# Side-chain changes in a minibinder against a Methanobrevibacter NTF2 family protein

The binder covers a surface of β-strands and adjoining loops on a nuclear transport factor 2 (NTF2) family protein from Methanobrevibacter. This surface combines aliphatic side chains, accessible backbone groups, asparagines and several basic residues.

Target sequence: MSNVNLMCEKSFSEADQKIVDRLMELQQALIEGDLDKLDGMILDVDDFINVIGKYQSKSEFISQIRDDTLTYSNFDILNPTVLFDGDNSASLIANIRMSVEINGKELRVISNSVVGFEKIDGKWNICKWEN

Starting binder: MSETDKELAELLKEFLADLKNGETPSKELVREVYDLMKRSKLKESPSMIPLMAGVYSIANASPSEEMAEQVDRNRDALIDLAEEVIAELEA

Computed backbone of the complex, before any changes:
Amino acid sequence: MSNVNLMCEKSFSEADQKIVDRLMELQQALIEGDLDKLDGMILDVDDFINVIGKYQSKSEFISQIRDDTLTYSNFDILNPTVLFDGDNSASLIANIRMSVEINGKELRVISNSVVGFEKIDGKWNICKWEN
Amino acid sequence: MSETDKELAELLKEFLADLKNGETPSKELVREVYDLMKRSKLKESPSMIPLMAGVYSIANASPSEEMAEQVDRNRDALIDLAEEVIAELEA
């Protein structure tokens, strides 16, 4: 039973699939509240816009998970497009449906999300997530 | 009550009425409500924050059928939240 789903009719190149897989790993860590994994996957940047439209630093993004002010229980990635800018930079653009709980209220929200990736020492790290 | 919060309460009542009638609020109303919510003195209140997430999601939904689905999925929660926020604004 998976709470992180890819909903796409097309297949991906191996390079695209790595980016999609990395986002799904991040989403699983968000659902599990795995703070150490989140810290290791995300660069120390200020390029986050959360599901309420608030601009956030990495620290603020992680603190919402740590403090249970925002919890995730499901992600659906709809028909993502992966774009590369050279060998070490990529973006994933998709509509992402999310099941969230905020201050005891359950909502199922959708965003036209942009997720940014930078490759450092052979590993793709999250450097942006704008919802 | 500030002018922003007075306008917000009035537009939220329109939003709430659409929801209670089984209708989908217009995208224009949703965007206006969201813009006022960001400037509200109550923008950090416990009920405002989840309402903003719901409103933000609706404002960004495309196409129009997806907007209606988004409203339908959250209708009861949005009604409850809008009522709570209106009460706080008018307290």
């Amino acid at each position: 039973m998976s709470n992180v789903n890819l909903m796409c009719e097309k297949s991906f190149s191996e390079a695209d699939q790595k980016i999609v897989d990395r986002l799904m790993e991040l989403q699983q860590a968000l659902i599990e509240g795995d703070l150490d994994k989140l810290d290791g996957m995300i660069l120390d940047v200020d390029d986050f816009i959360n599901v309420i439209g608030k601009y956030q630093s990495k620290s603020e993004f992680i603190s919402q998970i740590r403090d249970d002010t925002l919890t995730y229980s499901n992600f659906d990635i709809l028909n993502p497009t992966v774009l590369f800018d050279g060998d070490n930079s990529a973006s994933l653009i998709a509509n992402i449906r999310m099941s969230v709980e905020i201050n005891g209220k359950e909502l199922r929200v959708i965003s036209n999300s942009v997720v940014g990736f930078e490759k450092i020492d052979g590993k793709w790290n999250i450097c942006k997530w704008e919802n | 009550m500030s002018e922003t919060d007075k306008e917000l309460a009035e537009l939220l009542k329109e939003f709430l009425a659409d929801l209670k009638n089984g209708e989908t609020p217009s995208k224009e109303l949703v965007r206006e409500v969201y813009d006022l919510m960001k400037r509200s003195k109550l923008k950090e209140s416990p009920s405002m924050i989840p309402l903003m997430a719901g409103v933000y999601s609706i404002a960004n939904a495309s196409p129009s059928e997806e907007m209606a689905e988004q409203v339908d999925r959250n209708r009861d929660a949005l009604i409850d939240l809008a009522e709570e926020v209106i009460a706080e604004l008018e307290a």

Binder helix 3 lies against target I52, I102 and V109, while helix 4 follows the target strand from K105 to I110. All structures are computed, and each outcome reflects how a structure prediction model rates the interface rather than any measurement.

## Along the target's basic strands

The first variant combines S62I, in a loop grazing target N95, with Q70N in helix 4, where glutamine hydrogen-bonds to the target R108 backbone and rests on V109 and I110. It scores level with the starting design, which is retained. I62 gains a backbone hydrogen bond to target N95 while N70 keeps only target I110, so gain and loss may cancel.

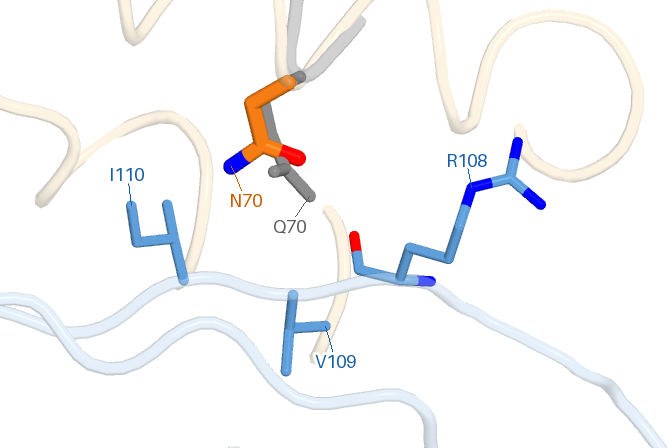
Q70N beside target R108, V109 and I110, with the old side chain gray, the new one orange and target residues blue. Only one of the repeated predictions is pictured each time, with dashes for its possible hydrogen bonds; the text goes by what most predictions agree on, which may be fewer bonds.

R73Q replaces a helix 4 arginine lying close to target R97 and R108. The change is predicted to boost binding greatly and is carried forward. Q73 only brushes target R108, so the benefit probably comes from relieving repulsion between positive charges.

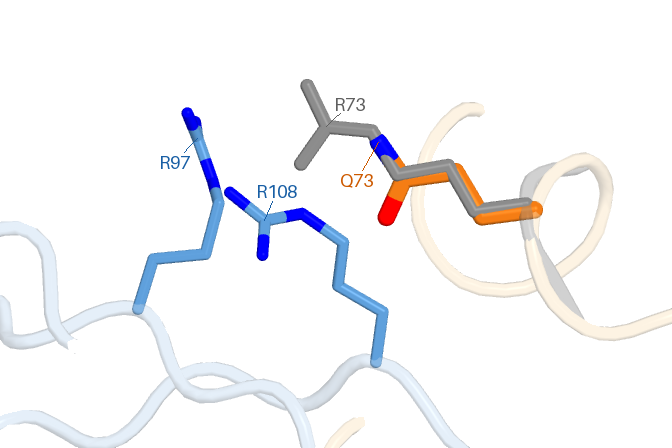
R73Q near target R97 and R108.

A9L in helix 1 and S62I in the loop alter two residues with no consistent target contact in the best design so far. Predicted binding is essentially unchanged, and neither is kept. L9 stays off the target and I62 merely skims target N95 and N112, apparently adding little buried surface.

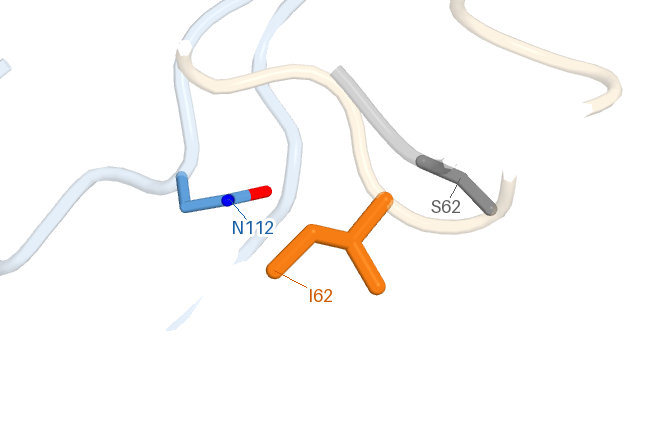
S62I beside target N112.

D80P changes a helix 4 aspartate in marginal contact with target K105. The calculation disfavors it, and it is dropped. P80 has no stable target partner, and proline, which lacks an amide hydrogen, probably disturbs the helix.

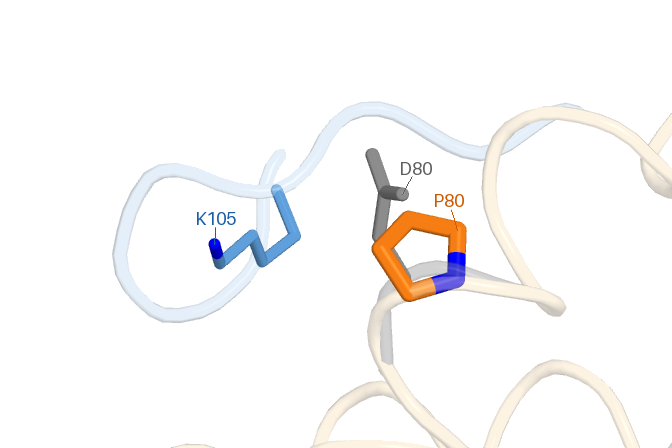
D80P near target K105.

The next variant pairs G54F in helix 3 with E69Q in helix 4, where the original residues lightly touch target L107 and R97, respectively. It is expected to be a much weaker binder and is discarded. F54 only grazes target V109, Q69 loses contact, and binder A53 shifts from target I52 to V51. The ring may displace helix 3, or removing a negative charge near an arginine may be costly.

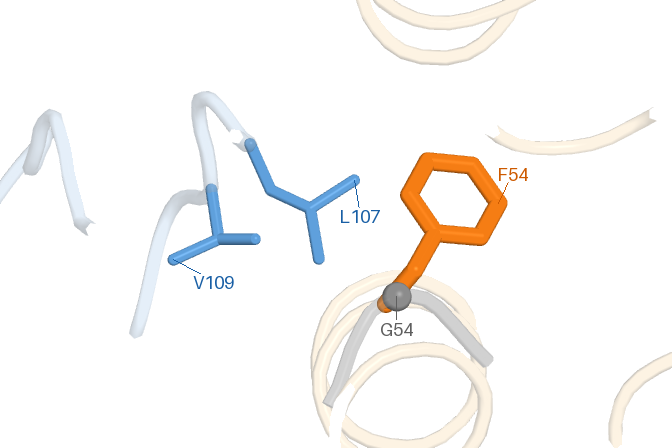
G54F beside target L107 and V109.

P50A shrinks a helix 3 residue resting on target I102 and K105, while Q73H replaces the glutamine at the fringe of target R108. This pair scores far below the best design so far. A50 keeps both partners and H73 lies against target R108, so the contacts do not explain the drop.

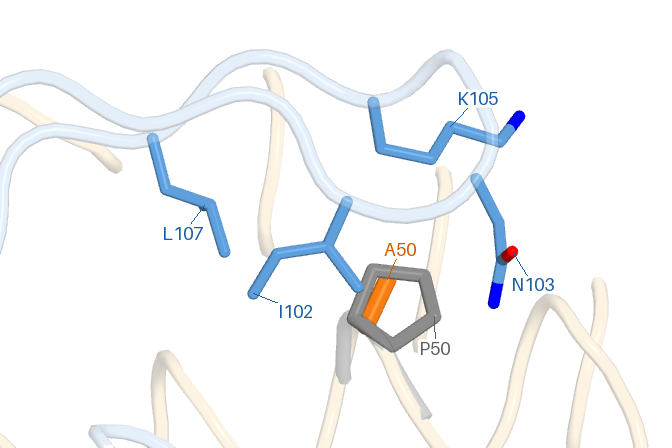
P50A among target I102, N103, K105 and L107.

Q70M puts a flexible, nonpolar side chain where glutamine meets target V109 and I110. It is predicted to diminish binding and is not kept. Methionine touches the same two residues, and binder E66 gains a salt bridge to target R97, leaving no evident cause in the contacts.

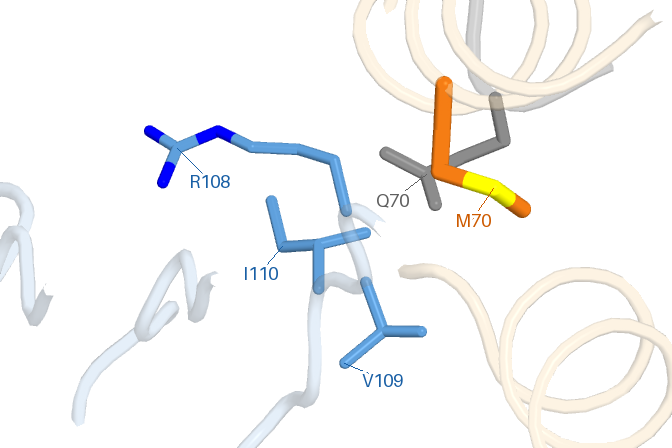
Q70M beside target R108, V109 and I110.

E44Q alters a loop residue without a regular target partner, and G54E replaces the glycine that skims target L107. Together they are predicted to destabilize the complex and are set aside. Q44 grazes target K54, and E54 grazes target L107 through V109, while binder A53, E66 and Q70 lose their packing on target I52, I110 and V109, respectively. As with phenylalanine, there may be too little room for a side chain at binder position 54.

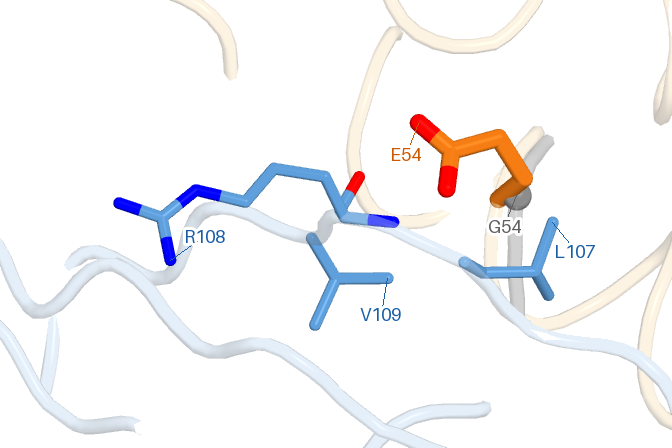
G54E beside target L107, R108 and V109.

Another variant combines S62I, Q70I and D80E. Beforehand, S62 has no lasting contact, Q70 rests on target V109 and I110, and D80 just reaches target K105. The calculation favors the combination, which becomes the best design so far. I62 brushes target N112, I70 sits on target I110, and the longer E80 forms a salt bridge with target K105. Binder E66 also gains hydrogen bonds to target N95 and N112, and binder E69 meets target I110. Helix 4 may be better seated, though no single change can be credited.

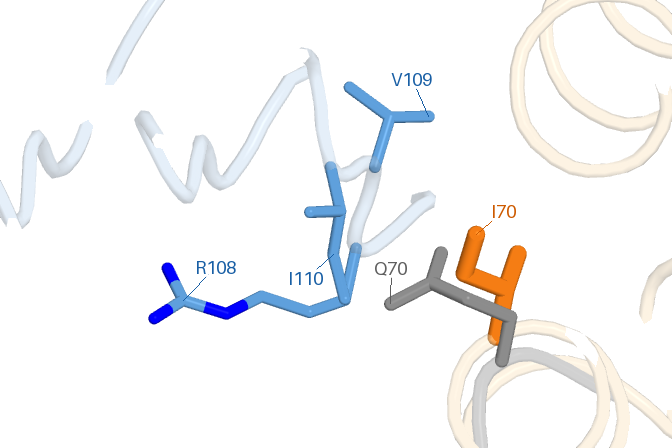
Q70I beside target R108, V109 and I110.

## The target's I52 loop and I110 backbone

A53F, Y56F and E66F introduce three phenylalanines. In helix 3, A53 touches target I52, while Y56 covers target V51 through G53 and hydrogen-bonds to the N131 backbone. E66, in helix 4, bonds to target N95 and N112. The variant is strongly disfavored by the calculation and is dropped. F53 adds contacts with target V51 and I102, and F66 with target L78, but the hydrogen bonds of Y56 and E66 disappear. Extra nonpolar contact seemingly fails to repay that loss, and crowding may contribute.

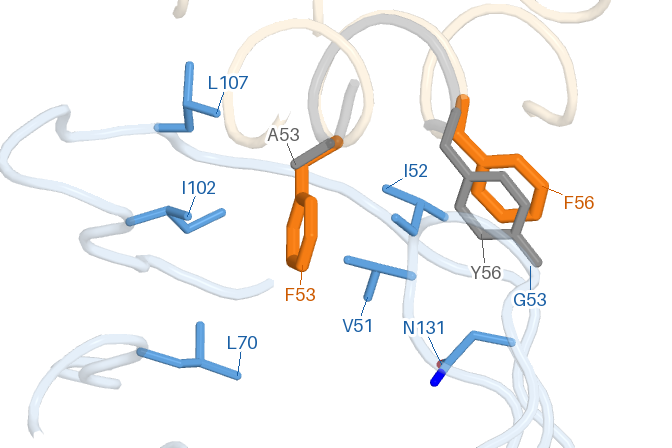
Y56F and A53F with target V51, I52, G53, I102 and N131.

S57N changes a helix 3 serine that touches target V109 and bonds to the I110 backbone, while P63S changes a loop proline with no consistent contact. The pair is predicted to stabilize the complex, and both are carried forward. N57 preserves the serine's interactions and S63 remains off the target. Binder I62 now settles against target N112, although binder M52 leaves target I52. A small loop adjustment is plausible, but the two changes cannot be separated.

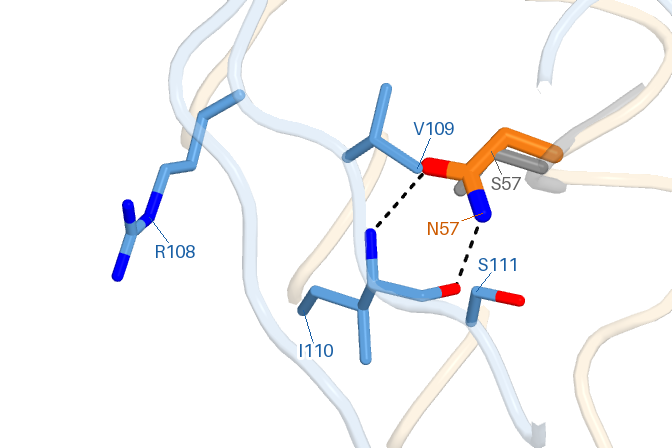
S57N along target R108, V109, I110 and S111.

## The target's N103 turn and the flanking loops

P46N, I49A and A77K come together in one variant. Binder loop residue P46 bonds through its backbone to target N103, I49 in helix 3 rests on target I52, and A77 in helix 4 grazes target E106 and L107. Predicted binding diminishes sharply, and the changes are discarded. The binder adopts a different pose, with N46 bonding to target N95, A49 near target I93, and K77 engaging target D16 and the V82 backbone. Lost packing, or a new positive charge near the basic strand, may undermine the original arrangement.

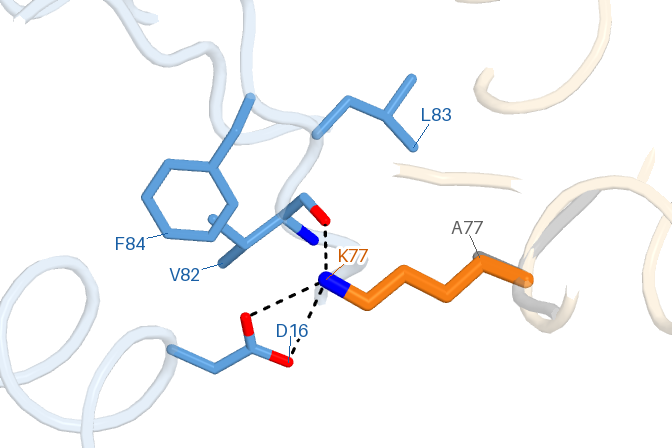
A77K with target D16, V82, L83 and F84, with the old binder laid onto the new pose.

Y34D replaces a helix 2 tyrosine that bonds to the target I52 backbone, and P46R replaces the proline bonded to target N103. This variant scores below the best design so far. R46 makes additional contacts with target N103, but D34 no longer reaches the target, suggesting that the lost tyrosine may outweigh the gain.

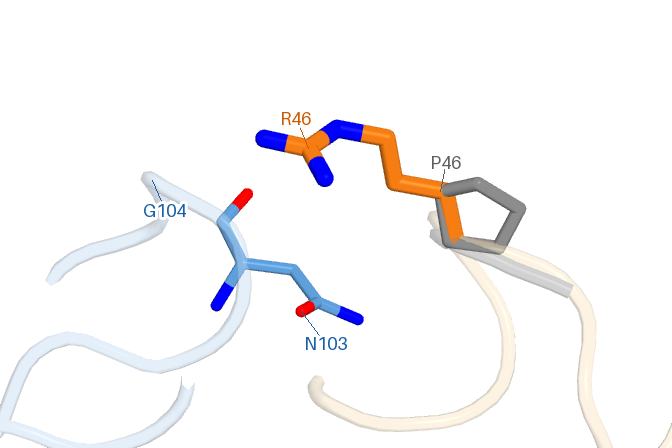
P46R beside target N103 and G104.

Y56V, I70F and Q73S alter residues that contact, respectively, the target's I52 loop and N131, its I110, and its R108. A much weaker binder is expected, and none is kept. V56 scarcely reaches target V51 and I52, F70 moves onto target R108 and V109, and S73 loses contact. Removing the tyrosine's broad footprint is a likely contributor, alongside looser contacts along helix 4.

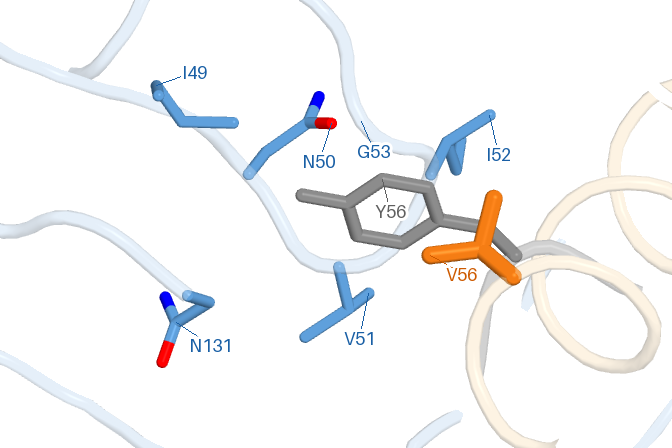
Y56V with target I49 through G53 and N131.

## Around target N95, R97 and N112

I62L swaps the loop isoleucine lying against target N112 for its isomer. The calculation shows no clear preference, so isoleucine stays. Leucine makes the same contact, suggesting that the position of the branch matters little here.

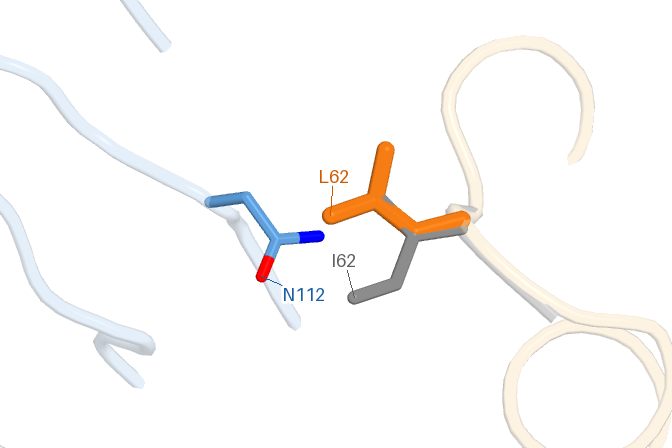
I62L beside target N112.

E66Y and E69R replace two helix 4 glutamates that both touch target I110. E66 also bonds to target N95 and N112, and E69 forms a salt bridge with target R97. The pair is predicted to destabilize the complex severely and is not adopted. Y66 bonds instead to target D85, R69 has no stable partner, and binder I70 and Q73 lose their packing. Trading two acids for a bulky ring and a positive charge probably suits this basic patch poorly.

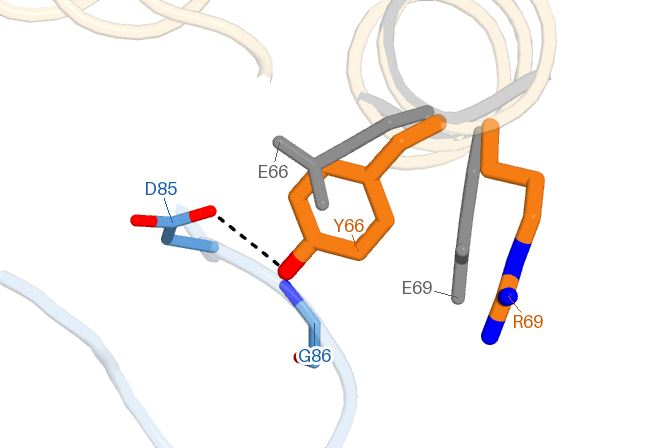
E66Y and E69R with target D85 and G86, with the old binder laid onto the new pose.

## The interface as a whole

The best design overall carries S57N, S62I, P63S, Q70I, R73Q and D80E. It scores far above the starting design, and its interface is predicted with confidence.

Final binder: MSETDKELAELLKEFLADLKNGETPSKELVREVYDLMKRSKLKESPSMIPLMAGVYNIANAISSEEMAEIVDQNRDALIELAEEVIAELEA

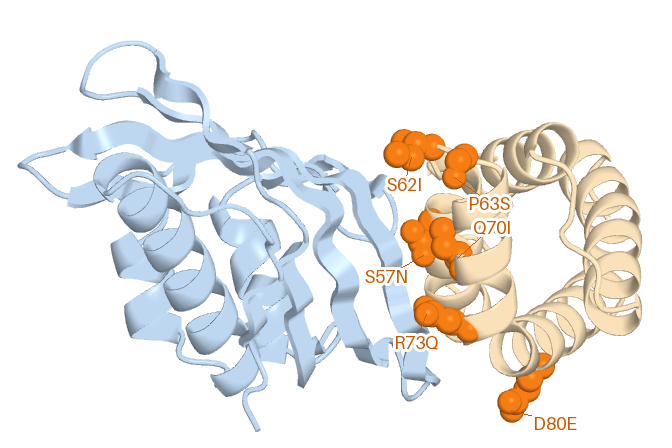
The final complex, with the target pale blue, the binder pale orange and side chains that differ from the start as orange spheres.

The predictions favor a binder that complements the target's positive charge. The clearest preference is for neutral glutamine over arginine at binder position 73. Grouped changes also support glutamates at 69 and 80, facing target R97 and K105, and at 66, bonding to target N95 and N112.

The favored interface hydrogen-bonds to the target backbone through binder Y34, Y56, N57 and N74. Moderately sized nonpolar residues supply much of the packing: binder I49 and A53 on target I52, P50 on target I102 and K105, I70 on target I110, and isoleucine or leucine at 62 on target N112.

The calculation disfavors proline at binder position 80 and methionine at 70. With less certainty, because these changes come in groups, it also argues against enlarging binder G54, replacing either interface tyrosine, trimming binder I49 or P50, and placing positive charge on the target-facing side of helix 4.